# Binder substitutions at the surface of a Thermoprotei PLAT domain-containing protein

The target was a PLAT domain-containing protein from Thermoprotei, possibly a single domain of it. The site comprised strands, loops, a short helical segment and the C-terminus, mixing aromatic, aliphatic and charged side chains.

Target sequence: MVRMPQTMITEKLVGRSIYIELVDGEIVEGILDHVSNYELGVRRRDEALIIFRHAIRSVRVRENEVAGIVKDCCEDQHILDGSYAGYDVTVRFIGGKELSGKLLSVSRYEVAVASGGYAYVANKGSISYIKLIG

Starting minibinder, 74 residues: SDAERTRAATARLLRHFREYVARNGEAALADLTEEERRLIDSVEAKMRAGGVPELSIKEIKLLFRFSKAYEAEQ

The predicted pose of the binder on its target:
């Protein structure tokens, strides 16, 4: 039996302006666009970001927007999956390093990106977010 | 600029969608859900408005799906 995570950042907040501090201190501001069990999708002016929840230190919301815990958080298990294979992405690692290339595949724990004649298999645990378009 | 690159990438994805529909006929549109039709309309509206098309992740994913289908037919 798959246990759904409990979270305060749920689909109820989609459409709201959101302020996120990542574990490495980077600040991400934008509109919360999509929520999954393991990721937040944020759009900002010229970018769409898929942010892994493990990379988030805190999310600032209005006091009245923190509802009770939702037992079944999210309709979607993941935002990032193999349907994005073949398109250019930028992987932003915790600490600020970036890898740009073509998305090859996505597993439970890994993201594979083709760049410079190599395939890079990145642990999701080392990634802050994946940038789409931009 | 980043804005110009974003517009160009979006335009390419929309072109792939339109060419896919043209090649496969109106039947390709019949397979879209009502939500998916609204997403495509939203992307087109954002492109007509000028400036940076601030696409949602669902909009991007849908366009990628059609772009992959279009490319697979090449």
């Amino acid at each position: 039996m798959v246990r759904m995570p409990q979270t305060m950042i749920t689909e109820k907040l989609v459409g709201r302006s959101i302020y996120i501090e990542l574990v490495d201190g980077e600040i991400v501001e934008g509109i919360l666009d999509h929520v999954s069990n393991y990721e937040l999708g944020v759009r900002r002016r010229d970018e769409a970001l898929i942010i892994f929840r493990h990379a988030i230190r805190s999310v600032r919301v209005r006091e009245n927007e923190v509802a009770g815990i939702v037992k079944d958080c999210c309709e979607d298990q993941h935002i990032l999956d193999g349907s994005y294979a073949g398109y250019d992405v930028t992987v932003r690692f915790i600490g600020g390093k970036e890898l740009s290339g073509k998305l090859l595949s996505v597993s439970r724990y890994e993201v594979a990106v083709a760049s410079g004649g190599y395939a890079y298999v990145a642990n999701k645990g080392s990634i802050s977010y994946i940038k789409l378009i931009g | 600029s980043d804005a110009e690159r974003t517009r160009a990438a979006t335009a390419r994805l929309l072109r792939h969608f339109r060419e896919y529909v043209a090649r496969n006929g109106e039947a390709a549109l019949a397979d879209l859900t009502e939500e998916e039709r609204r997403l495509i309309d939203s992307v087109e509206a954002k492109m007509r408005a000028g400036g940076v098309p601030e696409l949602s992740i669902k909009e991007i994913k849908l366009l990628f799906r059609f772009s992959k289908a279009y490319e697979a037919e090449q």

All structures and outcomes described here were computed, not measured. Each round substituted binder residues in the baseline, the best design up to that point.

## Helix 1, helix 4 and the loop before it

Round 1 changed Thr6 to Asn, Ser56 to Trp and Lys68 to Leu. Only Thr6 had substantial contacts, with target Ile133 and the Asp46 backbone. Introducing these substitutions was predicted to lower binding. No reliable pose emerged to explain why.

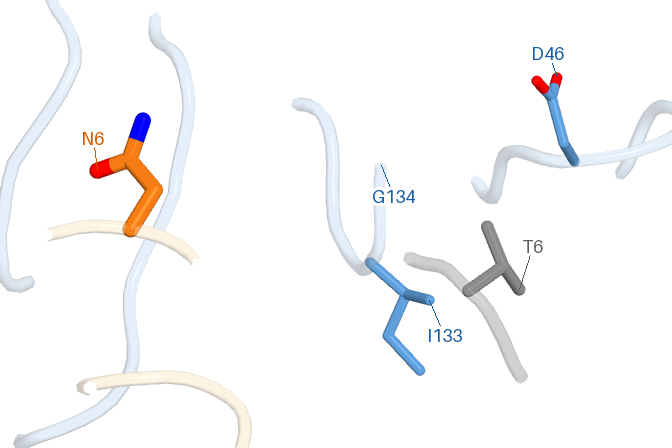
Thr6 (gray) to Asn (orange), overlaid on the earlier pose, near target Asp46, Ile133 and Gly134 (blue). The close-ups each come from a single predicted structure, whose polar contacts are dashed; the text counts only contacts that most of the models share.

Round 2 changed Leu13 to Tyr, Lys58 to His and Phe64 to Tyr. Leu13 and Phe64 had touched target Tyr87, and Lys58 target His34. In the model, this appeared to compromise binding. The binder's placement was too uncertain to interpret.

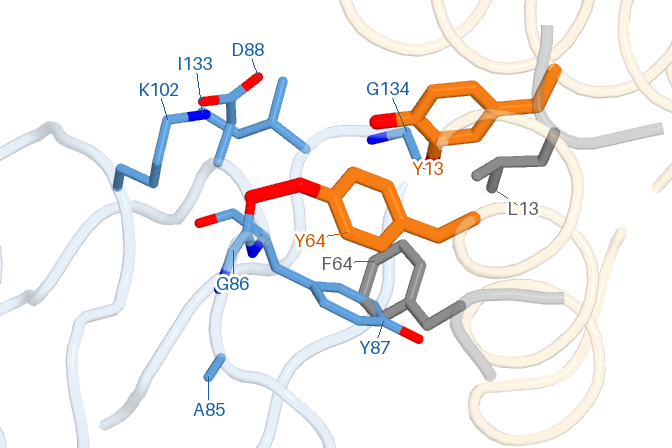
Phe64 to Tyr and Leu13 to Tyr, near target Tyr87 and Ile133.

Round 3 changed Ser42 to Asn, Val52 to Pro and Ile60 to Glu. Val52 had rested against target Asp46, and Ile60 against target Leu132 and Ile133. Judged against the baseline, the predicted hold was looser. No dependable pose revealed a cause.

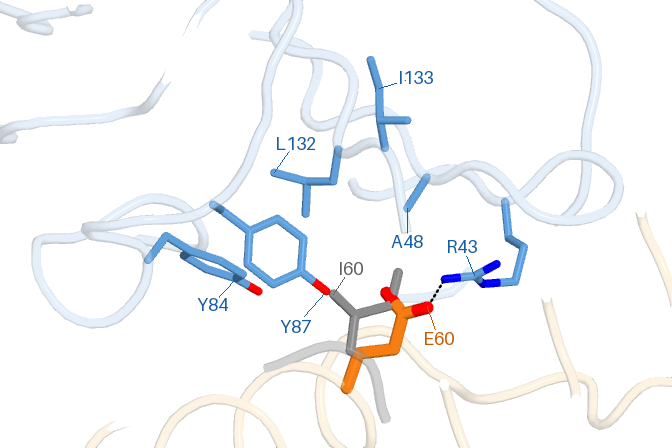
Ile60 to Glu, near target Leu132 and Ile133.

Round 4 changed Val52 to Ile, Lys58 to Arg and Phe64 to Met, which had respectively touched target Asp46, His34 and the Tyr84–Tyr87 pair. This binder was predicted to engage far more tightly and became the baseline. Arg58 added a hydrogen bond to target His34 and a salt bridge to Asp76, while helix 1 gained contacts with target Ile133. Either could have helped, but no substitution was isolated.

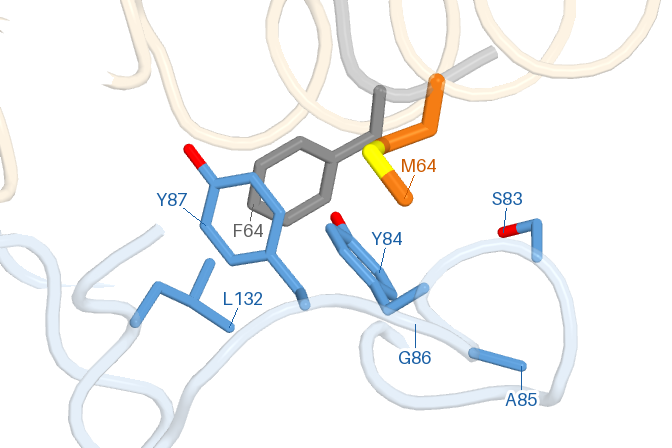
Phe64 to Met, near target Tyr84 and Tyr87.

Round 5 changed Asp41 to Ala, outside the interface, and Ile60 to Gln, where isoleucine now lay against target Tyr84 and Tyr87. The prediction was a far poorer binder. Gln60 hydrogen-bonded to target Tyr87, but binder Arg12 and Ile57 lost backbone-mediated hydrogen bonds. These changes did not clearly explain the drop.

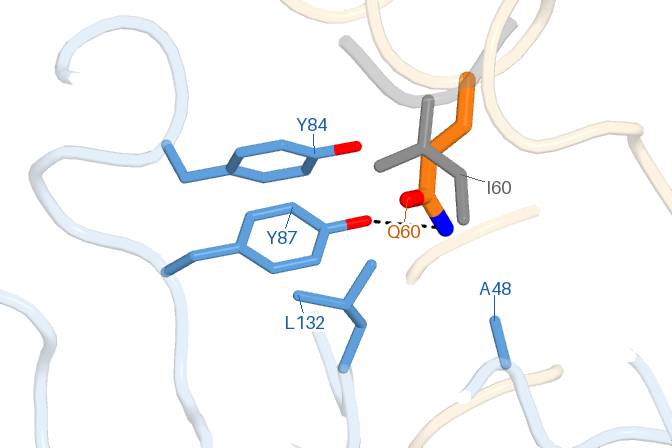
Ile60 to Gln, near target Tyr84 and Tyr87.

Round 6 changed Asp2 to Glu, Ala9 to Gln and Ile57 to Val. The originals had respectively contacted target Lys131, Gly134 and the surface around Gly41. Introducing them was predicted to lower binding sharply. Gln9 gained hydrogen bonds, but the longer Glu2 approached target Glu47, possibly causing repulsion.

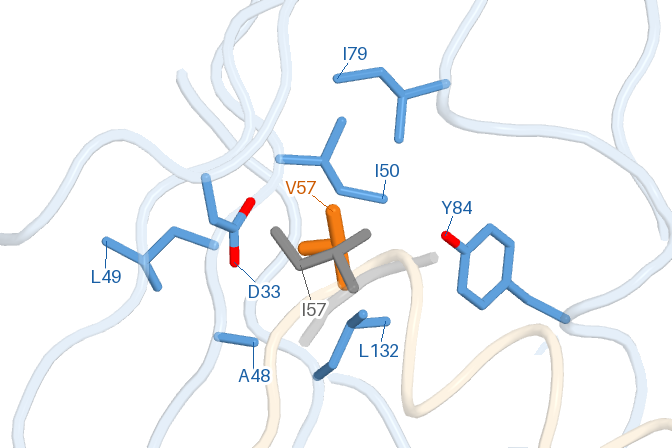
Ile57 to Val, near target Asp33, Ala48 and Ile50.

Round 7 changed Thr6 to Leu, Arg58 to Gln and Lys68 to Phe. All three had formed hydrogen bonds, respectively with target Ile133, His34 and the Ser83 and Ala85 backbone. Modelled binding appeared severely compromised. Those bonds disappeared, along with salt bridges to target Asp76 and Lys131, and new nonpolar contacts presumably could not compensate.

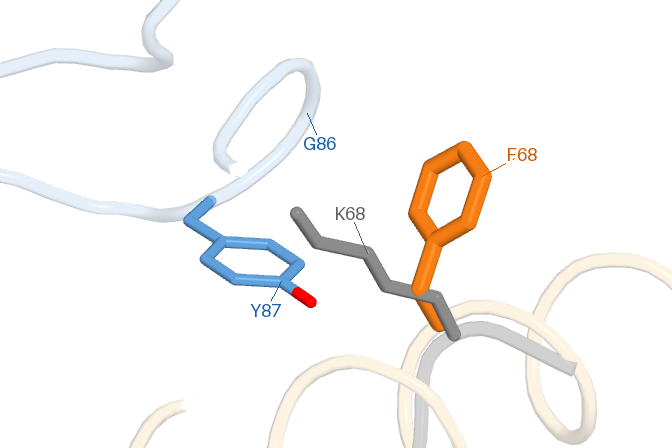
Lys68 to Phe, with the old binder overlaid on the new pose, near target Gly86 and Tyr87.

## Around target His34, Tyr84 and Tyr87

Round 8 changed Arg58 to Lys and Ile60 to Glu. Arginine had engaged target His34 and Asp76, and isoleucine both tyrosines. The predicted hold was neither firmer nor looser, so the baseline stayed. Lys58 still touched target His34 and Glu60 hydrogen-bonded to target Tyr87, suggesting that the lost Asp76 bridge was dispensable.

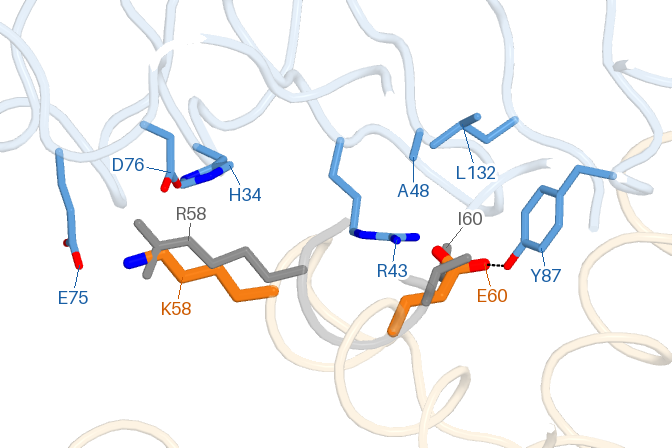
Ile60 to Glu and Arg58 to Lys, near target His34, Asp76 and Tyr87.

Round 9 changed Arg58 to Lys, Met64 to Phe and Tyr70 to Trp. Met64 had touched only target Tyr87, and Tyr70 had no steady partner. This binder was predicted to engage more tightly and was carried forward. Lys58 again lacked the salt bridge, while Phe64 spread across target Tyr84 through Tyr87. Its broad ring plausibly helped, although it was not tested alone.

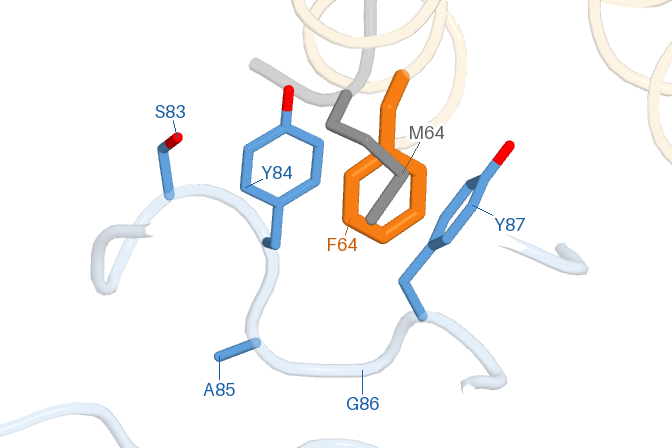
Met64 to Phe, near target Tyr84 through Tyr87.

Round 10 changed Asp2 to Trp and Phe64 to Tyr. Asp2 had hydrogen-bonded to target Thr90 and paired with Lys131, and Phe64 had covered the tyrosine patch. A far poorer binder was predicted. Trp2 gained packing but forfeited the salt bridge, and Tyr64 retained only target Tyr87. Either loss may have mattered.

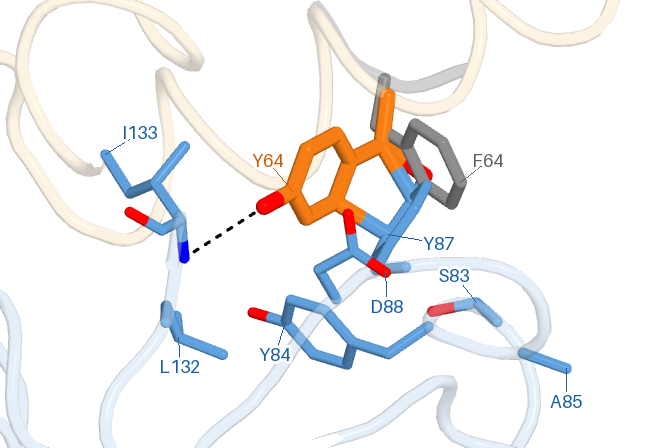
Phe64 to Tyr, near target Tyr84 and Tyr87.

Round 11 changed Leu55 to Phe, Lys58 to Arg and Ile60 to Val, which had respectively contacted target Arg43, His34 and Tyr87. Introducing these was predicted to lower binding greatly. Arg58 regained target Asp76 and Val60 kept target Tyr87, but position 55 lost its backbone hydrogen bond, perhaps reflecting a disturbed loop.

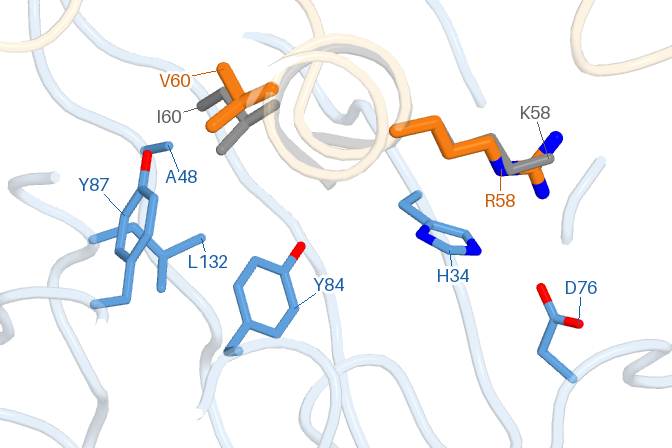
Lys58 to Arg and Ile60 to Val, near target His34, Asp76 and Tyr87.

Round 12 changed Glu54 to Lys, beside target Arg45 and Asp46, and Phe64 to Tyr, on the tyrosine patch. The pair appeared neutral in the model and was not retained. Lys54 removed a like-charge pairing with target Asp46, and Tyr64 touched both tyrosines while hydrogen-bonding to the target backbone. Tyrosine thus seemed tolerable in this context.

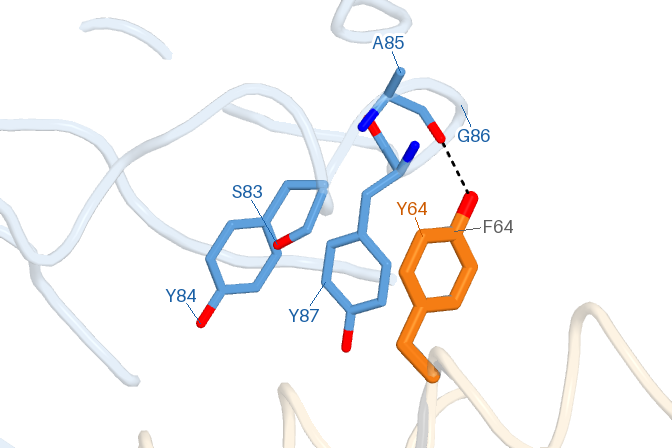
Phe64 to Tyr, near target Tyr84, Ala85 and Tyr87.

Round 13 changed Leu13 to Lys and Ile60 to Gln. Leu13 had grazed target Tyr87, and Ile60 had rested on it. The predicted hold was firmer, making this the baseline. Both new residues made only marginal contact, while binder Lys61 gained a hydrogen bond to target Ser83. Lys13 might have complemented the target's C-terminal carboxylate, but the contacts left the gain largely unexplained.

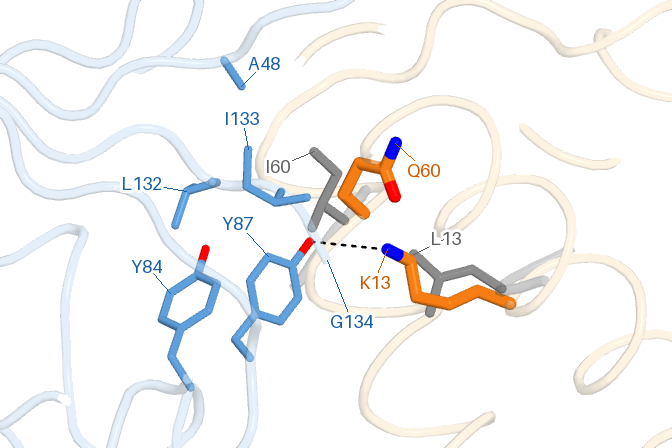
Ile60 to Gln and Leu13 to Lys, near target Tyr87, Ile133 and Gly134.

## The strand surface and its charged rim

Round 14 changed Thr6, Leu55 and Ile57 to Tyr. Only Ile57 had been closely engaged, with target Asp33, Gly41 and Ala48. This binder was predicted to engage less tightly. Tyr6 and Tyr57 both gained contacts, so the loss had no obvious cause, though binder Phe64 left target Gly86.

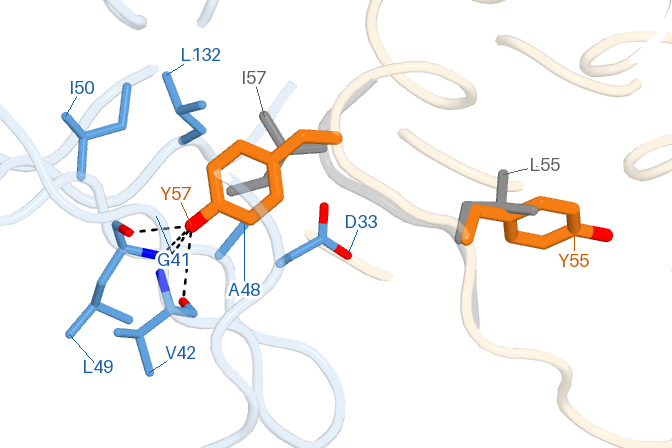
Ile57 to Tyr and Leu55 to Tyr, near target Asp33, Val42 and Leu49.

Round 15 changed Asp2 to Phe, Ile57 to Tyr and Lys68 to Ser, whose respective partners had included target Lys131, Asp33 and Ser83. The variant was expected to be a far poorer binder. It could not be placed reliably, leaving the cause unresolved.

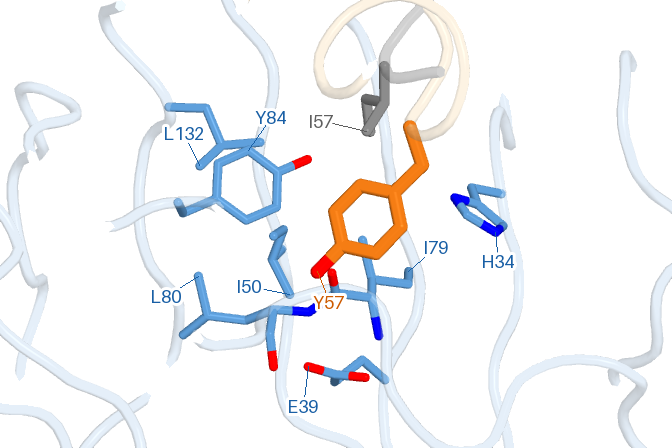
Ile57 to Tyr, overlaid on the earlier pose, near target Ile50, Ile79 and Tyr84.

Round 16 changed Thr6 to Phe and Phe64 to Arg. Thr6 had only skimmed the surface, whereas Phe64 had covered target Tyr84, Gly86 and Tyr87. Introducing both was predicted to lower binding steeply. No trustworthy pose remained, although losing the ring at position 64 was a plausible cause.

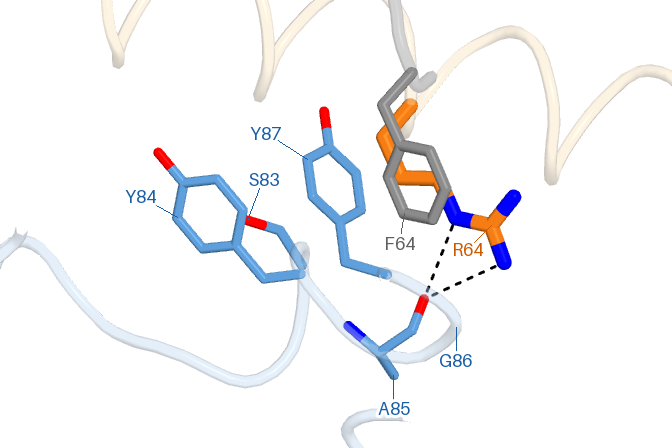
Phe64 to Arg, near target Tyr84, Gly86 and Tyr87.

Round 17 changed Asp2 to Ala, Arg7 to Lys and Lys61 to Met. They had formed salt bridges with target Lys131, Asp46 and Asp81, respectively. Computed binding appeared compromised. The pose shifted, all three bridges vanished, and Met61 met target Tyr87, Leu132 and Gly134. The charge pairs may have oriented the binder.

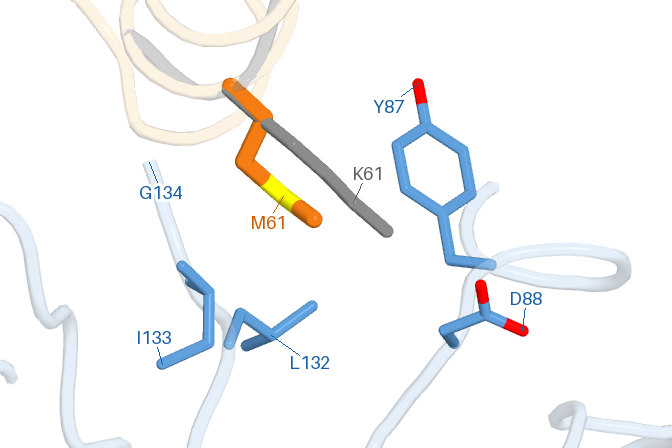
Lys61 to Met, with the old binder overlaid on the new pose, near target Tyr87 and Leu132.

Round 18 changed Asp2 to Met, Arg7 to Tyr and Ile57 to Val, at positions facing target Lys131, Asp46 and Gly41. Against the baseline, the predicted hold was far looser. Val57 kept its backbone bond to target Asp33, but helix 1 lost both salt bridges, a likely contributor.

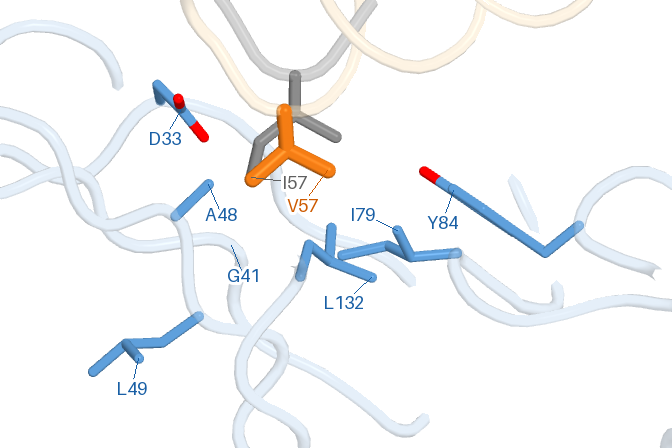
Ile57 to Val, near target Asp33, Gly41 and Leu132.

Round 19 changed the peripheral Lys13 to Gln, Glu54 to Arg and Lys61 to Arg. Glu54 had paired with target Arg43, and Lys61 with target Asp81. This binder was predicted to engage less tightly. Arg54 paired with target Asp46 instead, while Arg61 retained only target Tyr84, suggesting that positive charge alone did not suffice there.

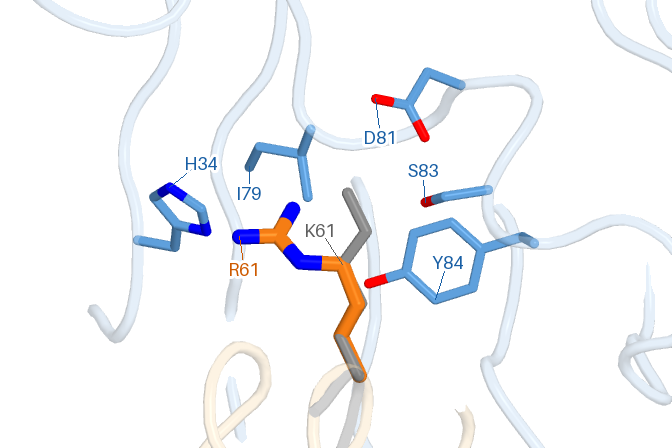
Lys61 to Arg, near target Asp81, Ser83 and Tyr84.

## The assembled interface

The best design came from round 13 and was predicted to bind far better than the start, with a confidently modelled interface. Its net substitutions were Leu13 to Lys, Val52 to Ile, Ile60 to Gln and Tyr70 to Trp. None made close, steady target contact, so their effects may have been indirect.

Final sequence: SDAERTRAATARKLRHFREYVARNGEAALADLTEEERRLIDSVEAKMRAGGIPELSIKEQKLLFRFSKAWEAEQ

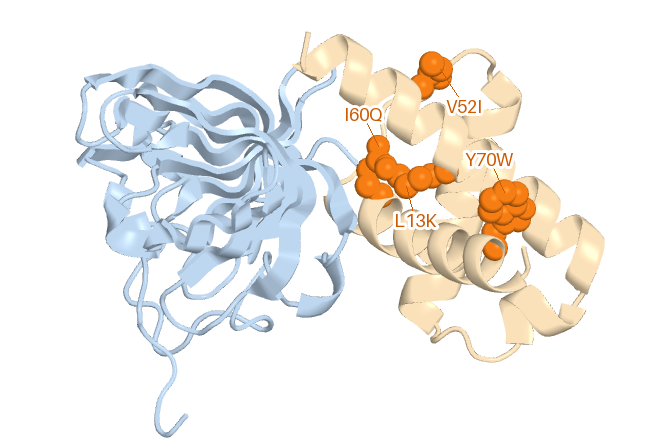
The final complex, with the target pale blue, the binder pale orange and side chains differing from the start as orange spheres.

The predictions favored two nonpolar anchors on helix 4: Ile57 against target Gly41 and Ala48, with its backbone bonded to Asp33, and Phe64 across target Tyr84 and Tyr87. Met or Tyr at position 64 was tolerated in some combinations. Around these anchors, they favored complementary charges, with binder Asp2, Arg7 and Lys61 facing target Lys131, Asp46 and Asp81. Lys or Arg suited position 58 beside target His34, Lys68 reached the target Ser83 backbone, and position 60 accepted polar residues depending on context.

The predictions disfavored every variant that replaced binder Asp2, Thr6, Ile57, Lys61 or Lys68, or put an aromatic ring at position 55, although these substitutions always came with others. Added bulk and extra contacts were no reliable replacement for well-placed polar interactions.